Side-chain swaps in a minibinder against a DAC domain-containing protein

The starting design was a 63-residue minibinder with one helix and three strands, modelled against a DAC domain-containing protein from Planctomycetota. Its helix lay along a largely hydrophobic surface, and its first strand paired with a target strand.

Target sequence: MAATKADATLLRFARAAATLAAGRDADALLLLLDDPAPWDDLLAIDPRPRIVVASSHDEVLAGAEKQGIATVRLKMAMADAAVNERLTQALLESVADELLKPGASVVAVYSAFDDELIDSLSEIRLTEHLGRLTARDLQRLETQVPLDTLKLVVDLAVEIGREGREGKPVGALFVVGDHRKVMQQSHAACFDFVKGYSRKERSLFDAKVREGIKEFAQLDGAFIVASDGVVEASCRIIDTAPVEITLTTGLGARHWAAAAITRNTHAVSVAVSQSSGTVRIFLNGEVVLRIEPLRRAMKWREFDSEPQPQPQKSATSGNPS

Starting binder: MFEAFKTFFVRLLILRLALDADRDDDDDDDYDYLVEDFNGDLFRFRNKGGEATLKRIRRRRRR

Folding the sequences together gives this model.
Amino acid sequence: MAATKADATLLRFARAAATLAAGRDADALLLLLDDPAPWDDLLAIDPRPRIVVASSHDEVLAGAEKQGIATVRLKMAMADAAVNERLTQALLESVADELLKPGASVVAVYSAFDDELIDSLSEIRLTEHLGRLTARDLQRLETQVPLDTLKLVVDLAVEIGREGREGKPVGALFVVGDHRKVMQQSHAACFDFVKGYSRKERSLFDAKVREGIKEFAQLDGAFIVASDGVVEASCRIIDTAPVEITLTTGLGARHWAAAAITRNTHAVSVAVSQSSGTVRIFLNGEVVLRIEPLRRAMKWREFDSEPQPQPQKSATSGNPS
Amino acid sequence: MFEAFKTFFVRLLILRLALDADRDDDDDDDYDYLVEDFNGDLFRFRNKGGEATLKRIRRRRRR
């Protein structure tokens, strides 16, 4: 009886979502489910966009897969994570599994307020979704570094690592956020080429500023970037460097300073390796993300594509879950 | 917990990078990147002919 009421509620929202998706050019219906669903009734919906089922529960995923419905696995159950976190994970996994393109739109069906019944639907465009999540989630984080600001710095760092300057590799260090504390734990080299410009003239959101920064990336020291994307200082020497991280990983002094400053402040560091062009993102003294260019022949021989969801009897070393 | 926020933040950043890979740029070259997070999850960022993709990948087992 409870499952039958829950099924009727799900179907009501799914039918409304399908109508909306069909009229709005959405690429899929995204169903966030914690319980098995009436699959035959879902597949009978007309018009019916492609359905993607996201769940942390094996029996939900198995049920959908038996019907040929695309699935993505969530690491977080509904009771353990806010709906926005689960939606973001579902979207990332869908893109990573090539079920959706990065610019896709979906109509999502989920429970936002009652973990027993579906109660919500939303039209989501990935770009708009990230914009809204970033603003909301920053109120909950101690770092205070907007995602858009960090992305801008990471893109710049990747460009520096890829392009170099005059045929030579170039390293760089950006320290983003918590800039007053970062300034206190650093000191100036000879010249700060951004000093004296207005804040508008020092914003990384301006393409001319970004091009200027790439020209000056060859100089020693760090760029200090405020949370709003303004370059507050250039050519800064970070006063603290961890020893253990450098010795264990073989990373140089730049990366050592990058880790140390994020341990002592709420800043996020983005470092470009002069030797490899690899970009590393540091949070709280740790490398949390590594981005490196891949040469086709050498590095891809060490990796496989993610396997299709088919039985791989000889390739699996563990039991299916 | 800080581990949960770290995971969520990193996943947001990965998705944000993937969503802007097809923006208009004047010097858009084909590129191919390995992205690795702190848990060892691997992703390939690829831009071929102006079309950007993100795909989960795995290291080959040596045995």
């Amino acid at each position: 009886m409870a499952a039958t009421k829950a099924d009727a509620t799900l179907l009501r929202f799914a039918r409304a979502a399908a109508t909306l998706a069909a009229g709005r050019d959405a690429d899929a219906l995204l169903l966030l489910l914690d319980d098995p669903a009436p699959w035959d009734d879902l597949l009978a919906i007309d018009p019916r966009p492609r359905i993607v089922v996201a769940s942390s529960h094996d029996e939900v995923l198995a049920g959908a897969e038996k019907q040929g419905i695309a699935t993505v696995r969530l690491k977080m159950a509904m009771a353990d994570a806010a709906v926005n976190e689960r939606l973001t994970q579902a979207l990332l996994e869908s893109v990573a599994d090539e079920l959706l393109k990065p610019g896709a739109s979906v109509v999502a069906v989920y429970s936002a307020f009652d973990d027993e019944l579906i109660d919500s639907l939303s039209e989501i465009r990935l770009t708009e979704h990230l914009g809204r999540l970033t603003a909301r989630d920053l109120q909950r984080l101690e770092t205070q570094v907007p995602l858009d600001t960090l992305k801008l710095v990471v893109d710049l760092a990747v460009e520096i690592g890829r392009e170099g300057r005059e045929g030579k590799p170039v390293g760089a260090l950006f320290v983003v956020g918590d800039h007053r504390k970062v300034m206190q734990q650093s000191h100036a080299a000879c010249f700060d080429f951004v000093k004296g410009y207005s804040r508008k003239e020092r914003s990384l959101f301006d393409a001319k500023v970004r091009e200027g920064i790439k020209e000056f990336a060859q100089l020693d020291g760090a760029f200090i970037v405020a949370s709003d994307g303004v370059v507050e200082a250039s050519c800064r020497i970070i006063d603290t460097a961890p020893v253990e991280i450098t010795l264990t990983t073989g990373l140089g002094a730049r990366h050592w300073a990058a880790a140390a400053i994020t341990r002592n402040t709420h800043a996020v560091s983005v470092a470009v390796s002069q030797s490899s062009g690899t970009v590393r993102i540091f949070l709280n003294g740790e490398v949390v993300l590594r981005i490196e260019p891949l040469r086709r022949a050498m590095k891809w021989r060490e990796f496989d594509s993610e396997p299709q969801p088919q039985p791989q009897k000889s390739a699996t070393s563990g039991n299916p879950s | 917990m800080f581990e949960a926020f770290k995971t969520f933040f990193v996943r947001l950043l990965i998705l944000r990078l993937a969503l802007d890979a097809d923006r208009d740029d004047d010097d858009d070259d084909d590129y191919d990147y390995l992205v690795e997070d702190f848990n060892g999850d691997l992703f390939r960022f690829r831009n071929k002919g102006g079309e950007a993709t993100l795909k989960r990948i795995r290291r080959r087992r040596r045995r």

All structures were computed, and the binding verdicts were derived from those predicted interfaces rather than from measurement. Each variant was built on and compared with the incumbent, the best design up to that point. Residues cited with numbers up to 63 are the binder's, and all others are the target's.

1. Arg11 to Leu likely disfavored complex formation strongly, and the starting design was retained. This helix arginine had touched target Leu92 and formed a salt bridge with Glu93, despite the nearby positive charge of Lys75. The variant could not be placed reliably, so its contacts offered no explanation.

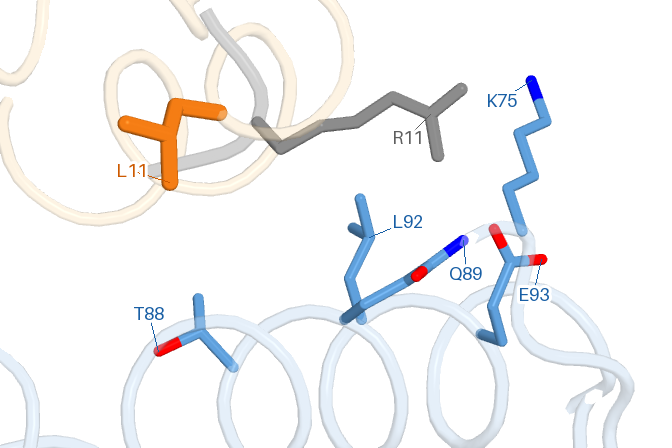
Arg11 to Leu, overlaid on the earlier pose, with the old side chain gray, the new one orange and target residues including Lys75, Leu92 and Glu93 blue. Only one of the repeated predictions is pictured each time, with dashes for its possible hydrogen bonds; the text follows the consensus of the predictions, so the two can differ.

2. With Asp22 to Tyr, the predicted verdict was improvement, and the variant became the incumbent. The helix aspartate had made no consistent contact, whereas tyrosine rested against target Pro102. Aromatic rings pair well with proline, which probably extended the nonpolar interface.

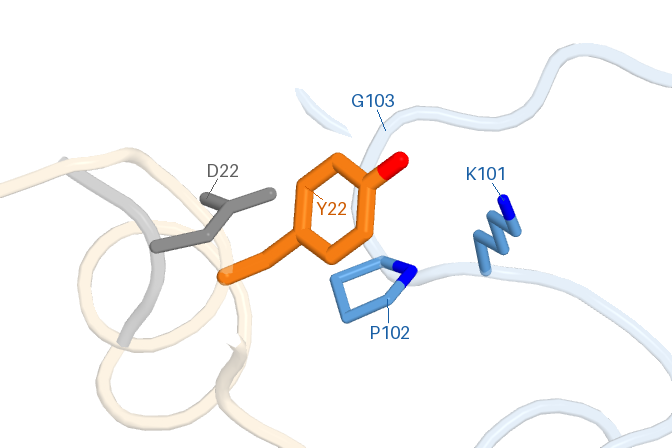
Asp22 to Tyr beside target Lys101, Pro102 and Gly103.

3. The complex bearing Tyr31 to Phe and Asp41 to Arg was likely looser than the incumbent's, and both swaps were dropped. Position 31, in the first strand, lost a marginal contact with target Arg162. Position 41, in the second, traded a salt bridge with Lys75 for one with Glu93. Either change could have been responsible.

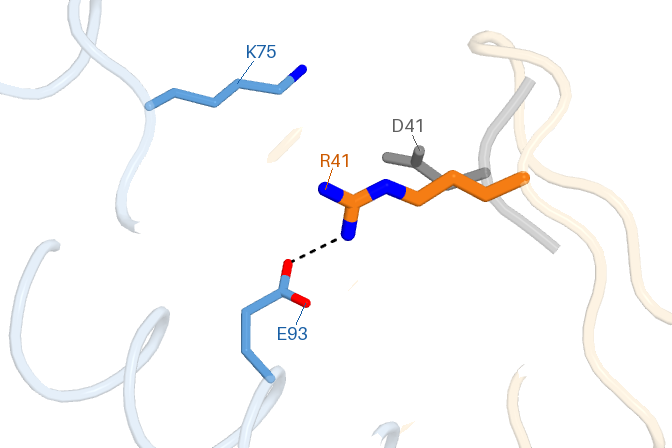
Asp41 to Arg with target Lys75 and Glu93.

4. Asp30 to Phe likely left complex formation about the same and was not kept. The loop aspartate had no regular partner, and phenylalanine only grazed target Arg296, presumably burying too little surface to matter.

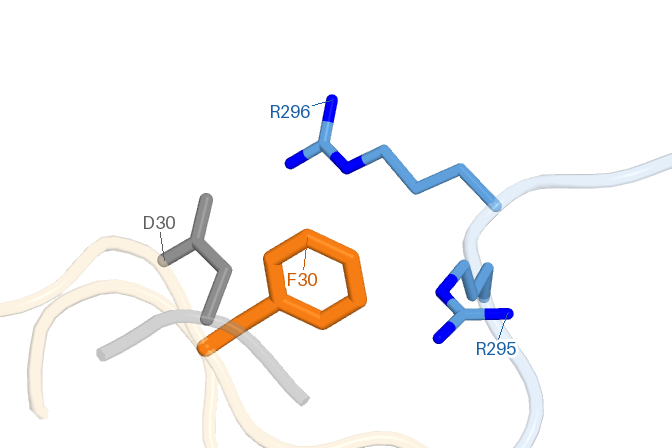
Asp30 to Phe near target Arg295 and Arg296.

5. For Glu36 to Ser, the prediction was severe impairment, and the swap was rejected. Serine preserved the first strand's backbone hydrogen bond to target Arg290 but lost the salt bridge and packing with that residue. Binder contacts with Trp300, Phe303 and Asp304 also disappeared. Backbone pairing apparently needed support from the long acidic side chain.

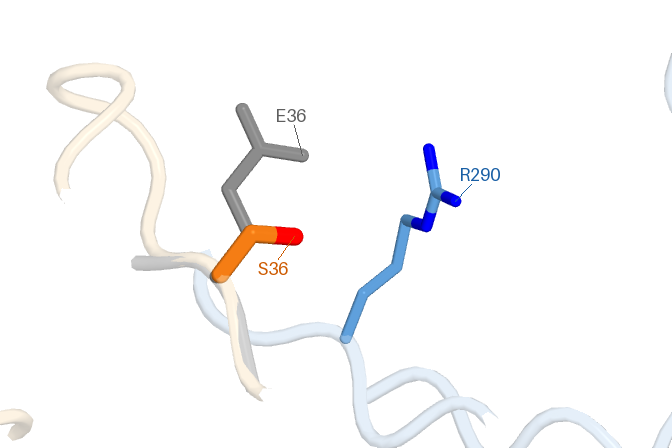
Glu36 to Ser opposite target Arg290.

6. With Phe9 to Asn and Leu42 to Ala, the complex was likely looser, and the incumbent stood. Phe9 had projected from the helix among target Leu141, Leu147, Leu150 and Leu283, while asparagine made only glancing contacts. Shortening Leu42, in the second strand, removed its contact with Phe303, and the binder shifted. Lost hydrophobic burial at either site was a plausible cause.

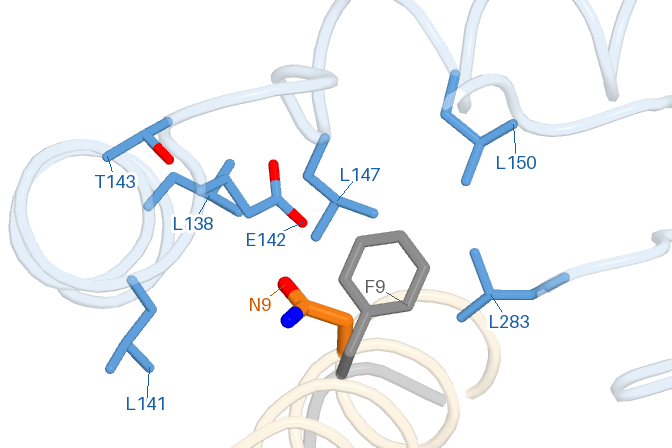
Phe9 to Asn among target Leu141, Leu147, Leu150 and Leu283.

7. Arg56 to Lys likely disfavored complex formation and was discarded. This third-strand position kept its backbone hydrogen bond to target Ala96 but lost the one to Glu306, along with salt bridges to Glu93 and Glu306. Since the charge was unchanged, arginine's reach and broad guanidinium group probably mattered.

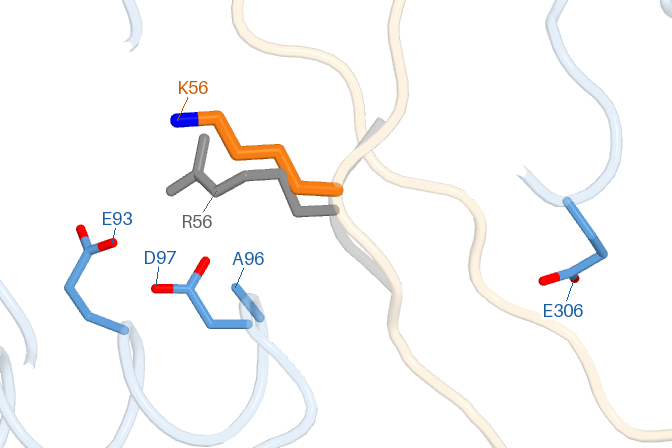
Arg56 to Lys with target Glu93, Ala96, Asp97 and Glu306.

8. When Phe5 to Arg and Arg16 to Lys were introduced, predicted binding improved, and both helix swaps were carried forward. Arg5 stayed against target Arg140 but gave up Leu141. Lys16 retained the Asp148 salt bridge and Lys151 contact while also lying against Leu130 and Leu147, as its aliphatic stem allows. Binder Phe8 and Phe9 gained contacts too, and neither swap could be credited alone.

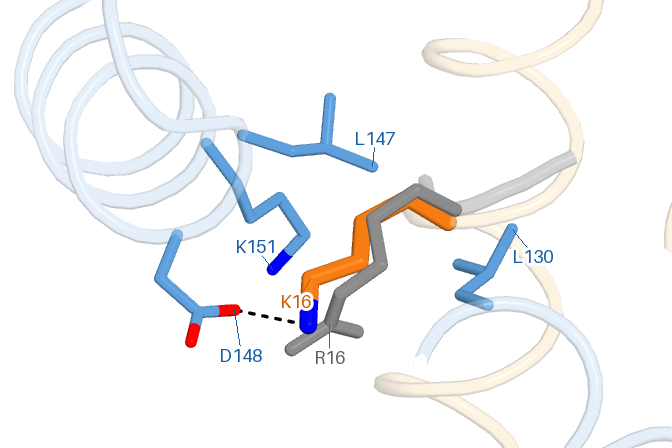
Arg16 to Lys with target Leu130, Leu147, Asp148 and Lys151.

9. The complex bearing Leu12 to Tyr and Asp41 to Tyr was likely much looser, and the pair was rejected. In the helix, Tyr12 kept target Leu133 and Leu147 and exchanged Thr88 for Leu130. Tyr41 lost the Lys75 salt bridge without finding another partner. The penalty may have reflected that loss, a bulky polar-tipped ring among leucines, or both.

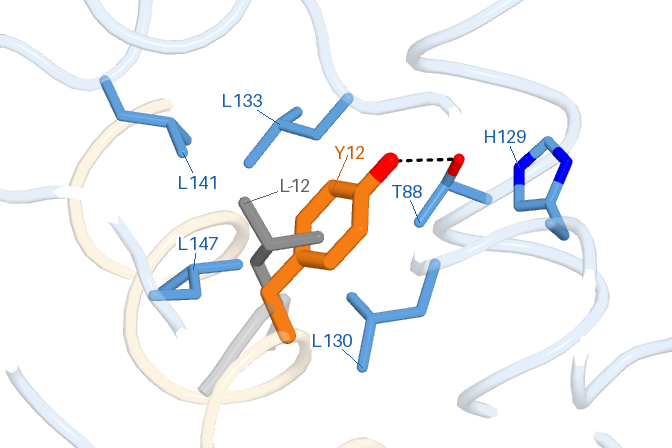
Leu12 to Tyr amid target Thr88, Leu130, Leu133 and Leu147.

10. Phe2 to Trp with Arg11 to Thr likely favored complex formation, giving a new incumbent. Near the start of the helix, Phe2 had only brushed target Glu142, whereas tryptophan lay against Leu283 and Asn284 and hydrogen-bonded to Glu286. Thr11 gave up the Glu93 salt bridge, removed a positive charge near Lys75, and fitted against Thr88, Gln89 and Leu92. Arginine was thus dispensable in this setting, although the gain could have come from either swap.

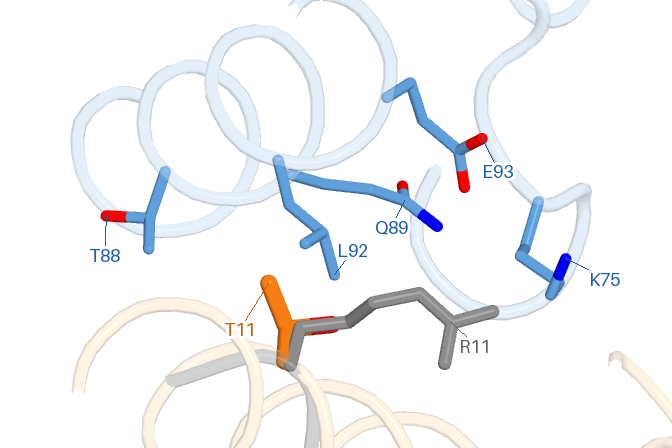
Arg11 to Thr with target Lys75, Thr88, Gln89, Leu92 and Glu93.

11. With Phe8 to Arg and Tyr33 to Glu, the computed verdict was impairment, and neither was kept. Arg8, in the helix, formed a salt bridge with target Glu85 but left Thr88, Leu138 and Leu141. Glu33, in the first strand, bridged to Arg162 but lost Pro293. The new ion pairs seemingly failed to repay the aromatic packing and the accompanying loss of binder Asp20's bridge to Lys151.

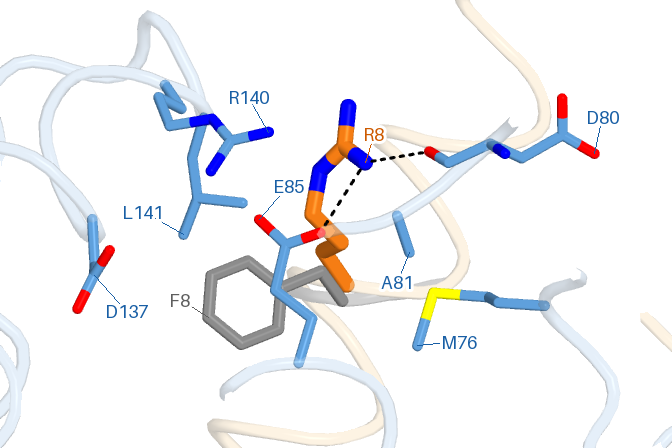
Phe8 to Arg near target Met76, Asp80, Glu85 and Leu141.

12. The complex bearing Phe9 to Met and Phe38 to Leu was likely little different, so the incumbent remained. Phe9 had touched target Leu150, Val268, Ile281, Leu283 and Val288, of which methionine kept only Leu283 in a shifted pose. In the loop, Leu38 preserved both packing and backbone hydrogen bonding with Val288. The contacts did not explain why the losses cost so little.

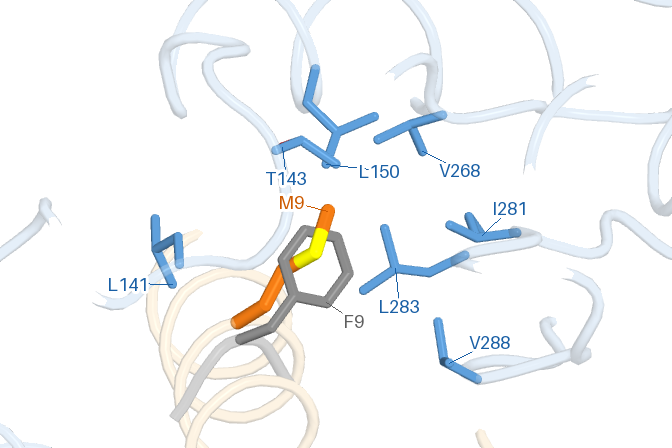
Phe9 to Met among target Leu150, Val268, Ile281, Leu283 and Val288.

13. Phe9 to Leu with Arg59 to Gln likely left complex formation essentially unaffected and was not adopted. Leu9 contacted target Leu141 and Leu283. Loop residue 59 shed both a Glu93 salt bridge and a repulsion from Lys75, effects that may have cancelled. Position 9 appeared to tolerate other sizeable nonpolar side chains.

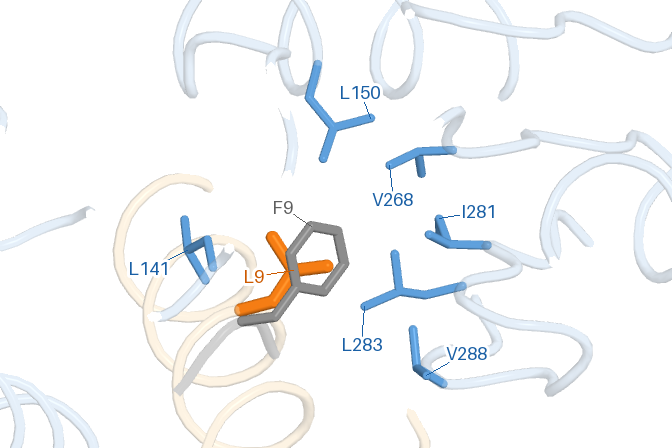
Phe9 to Leu with target Leu141, Leu150, Ile281 and Leu283.

14. When Leu12 to His and Asp41 to Tyr were introduced, binding was predicted to suffer, and the incumbent stood. His12 touched target Thr88 and Leu130 instead of Leu147, while Tyr41 met Lys75 without a salt bridge. As in variant 9, a more polar ring at position 12 coincided with loss of the acid at 41, leaving their effects unresolved.

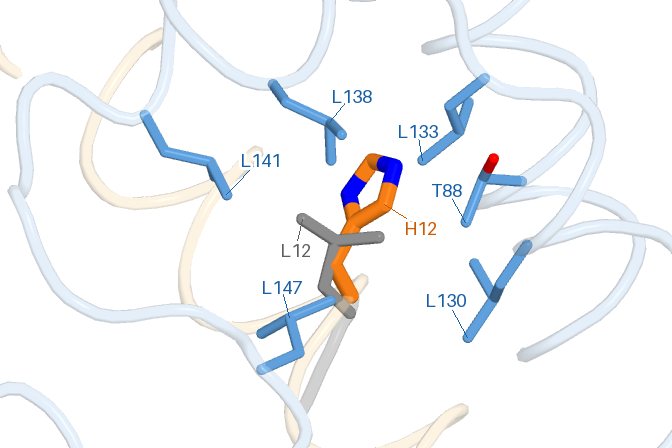
Leu12 to His with target Thr88, Leu130 and Leu147.

15. With Phe8 to Met and Leu17 to His, the complex was likely about as tight as before, and neither swap was retained. Met8 kept target Glu85 and Thr88 and reached Met78 in place of Leu138 and Leu141. Further along the helix, His17 kept Lys151 and added Val154 and a hydrogen bond to Asp155. Gains and losses may have balanced.

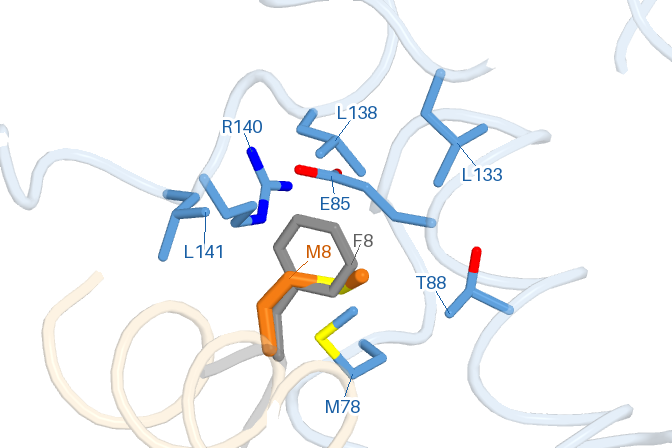
Phe8 to Met near target Met78, Glu85, Thr88, Leu138 and Leu141.

16. Leu17 to Met with Leu19 to Val likely favored complex formation, and both helix swaps were kept. Met17 remained against target Lys151 and also reached Ile291, perhaps through its longer, flexible chain. Val19 touched Thr127 in place of Pro102, Leu126 and Leu130. The contacts did not establish which swap helped.

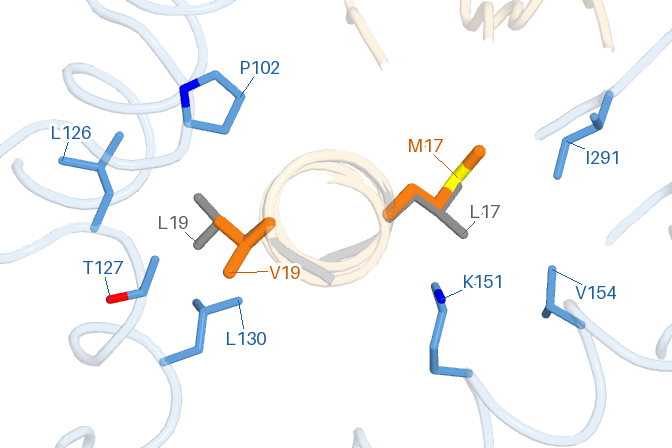
Leu17 to Met and Leu19 to Val with target Pro102, Thr127, Leu130, Lys151 and Ile291.

Variant 16 was the best design overall, with a confidently modelled interface and far better predicted binding than the start. It carried the new residues Trp2, Arg5, Thr11, Lys16, Met17, Val19 and Tyr22.

Final binder: MWEARKTFFVTLLILKMAVDAYRDDDDDDDYDYLVEDFNGDLFRFRNKGGEATLKRIRRRRRR

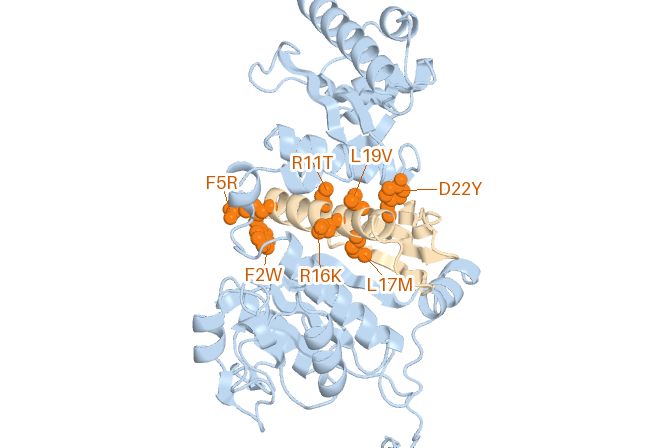
The final complex, with the target pale blue, the binder pale orange and side chains changed from the start as orange spheres.

For this target, the predictions favored a hydrophobic helix face built from Phe8, Phe9, Leu12, Leu13, Ile14, Leu15 and Met17. In paired swaps, methionine was tolerated at position 8, and methionine or leucine at 9. Tyr22 against target Pro102 was the only gain traced to a single swap. The paired gains were consistent with a large hydrogen-bonding aromatic at 2, small side chains at 11 and 19, and basic residues at 5 and 16 facing target Glu142 and Asp148.

Beyond the helix, the predictions favored backbone pairing of binder residues 32 to 38 with target Val288 to Leu294, glutamate at 36 opposite Arg290, arginine at 56 near Glu93, and probably aspartate at 41 beside Lys75. They argued against leucine at 11, serine at 36 and lysine at 56. Less certainly, because these swaps came in pairs, they also disfavored polar rings at 12, asparagine at 9, alanine at 42, and charged replacements for the aromatics at 8 and 33.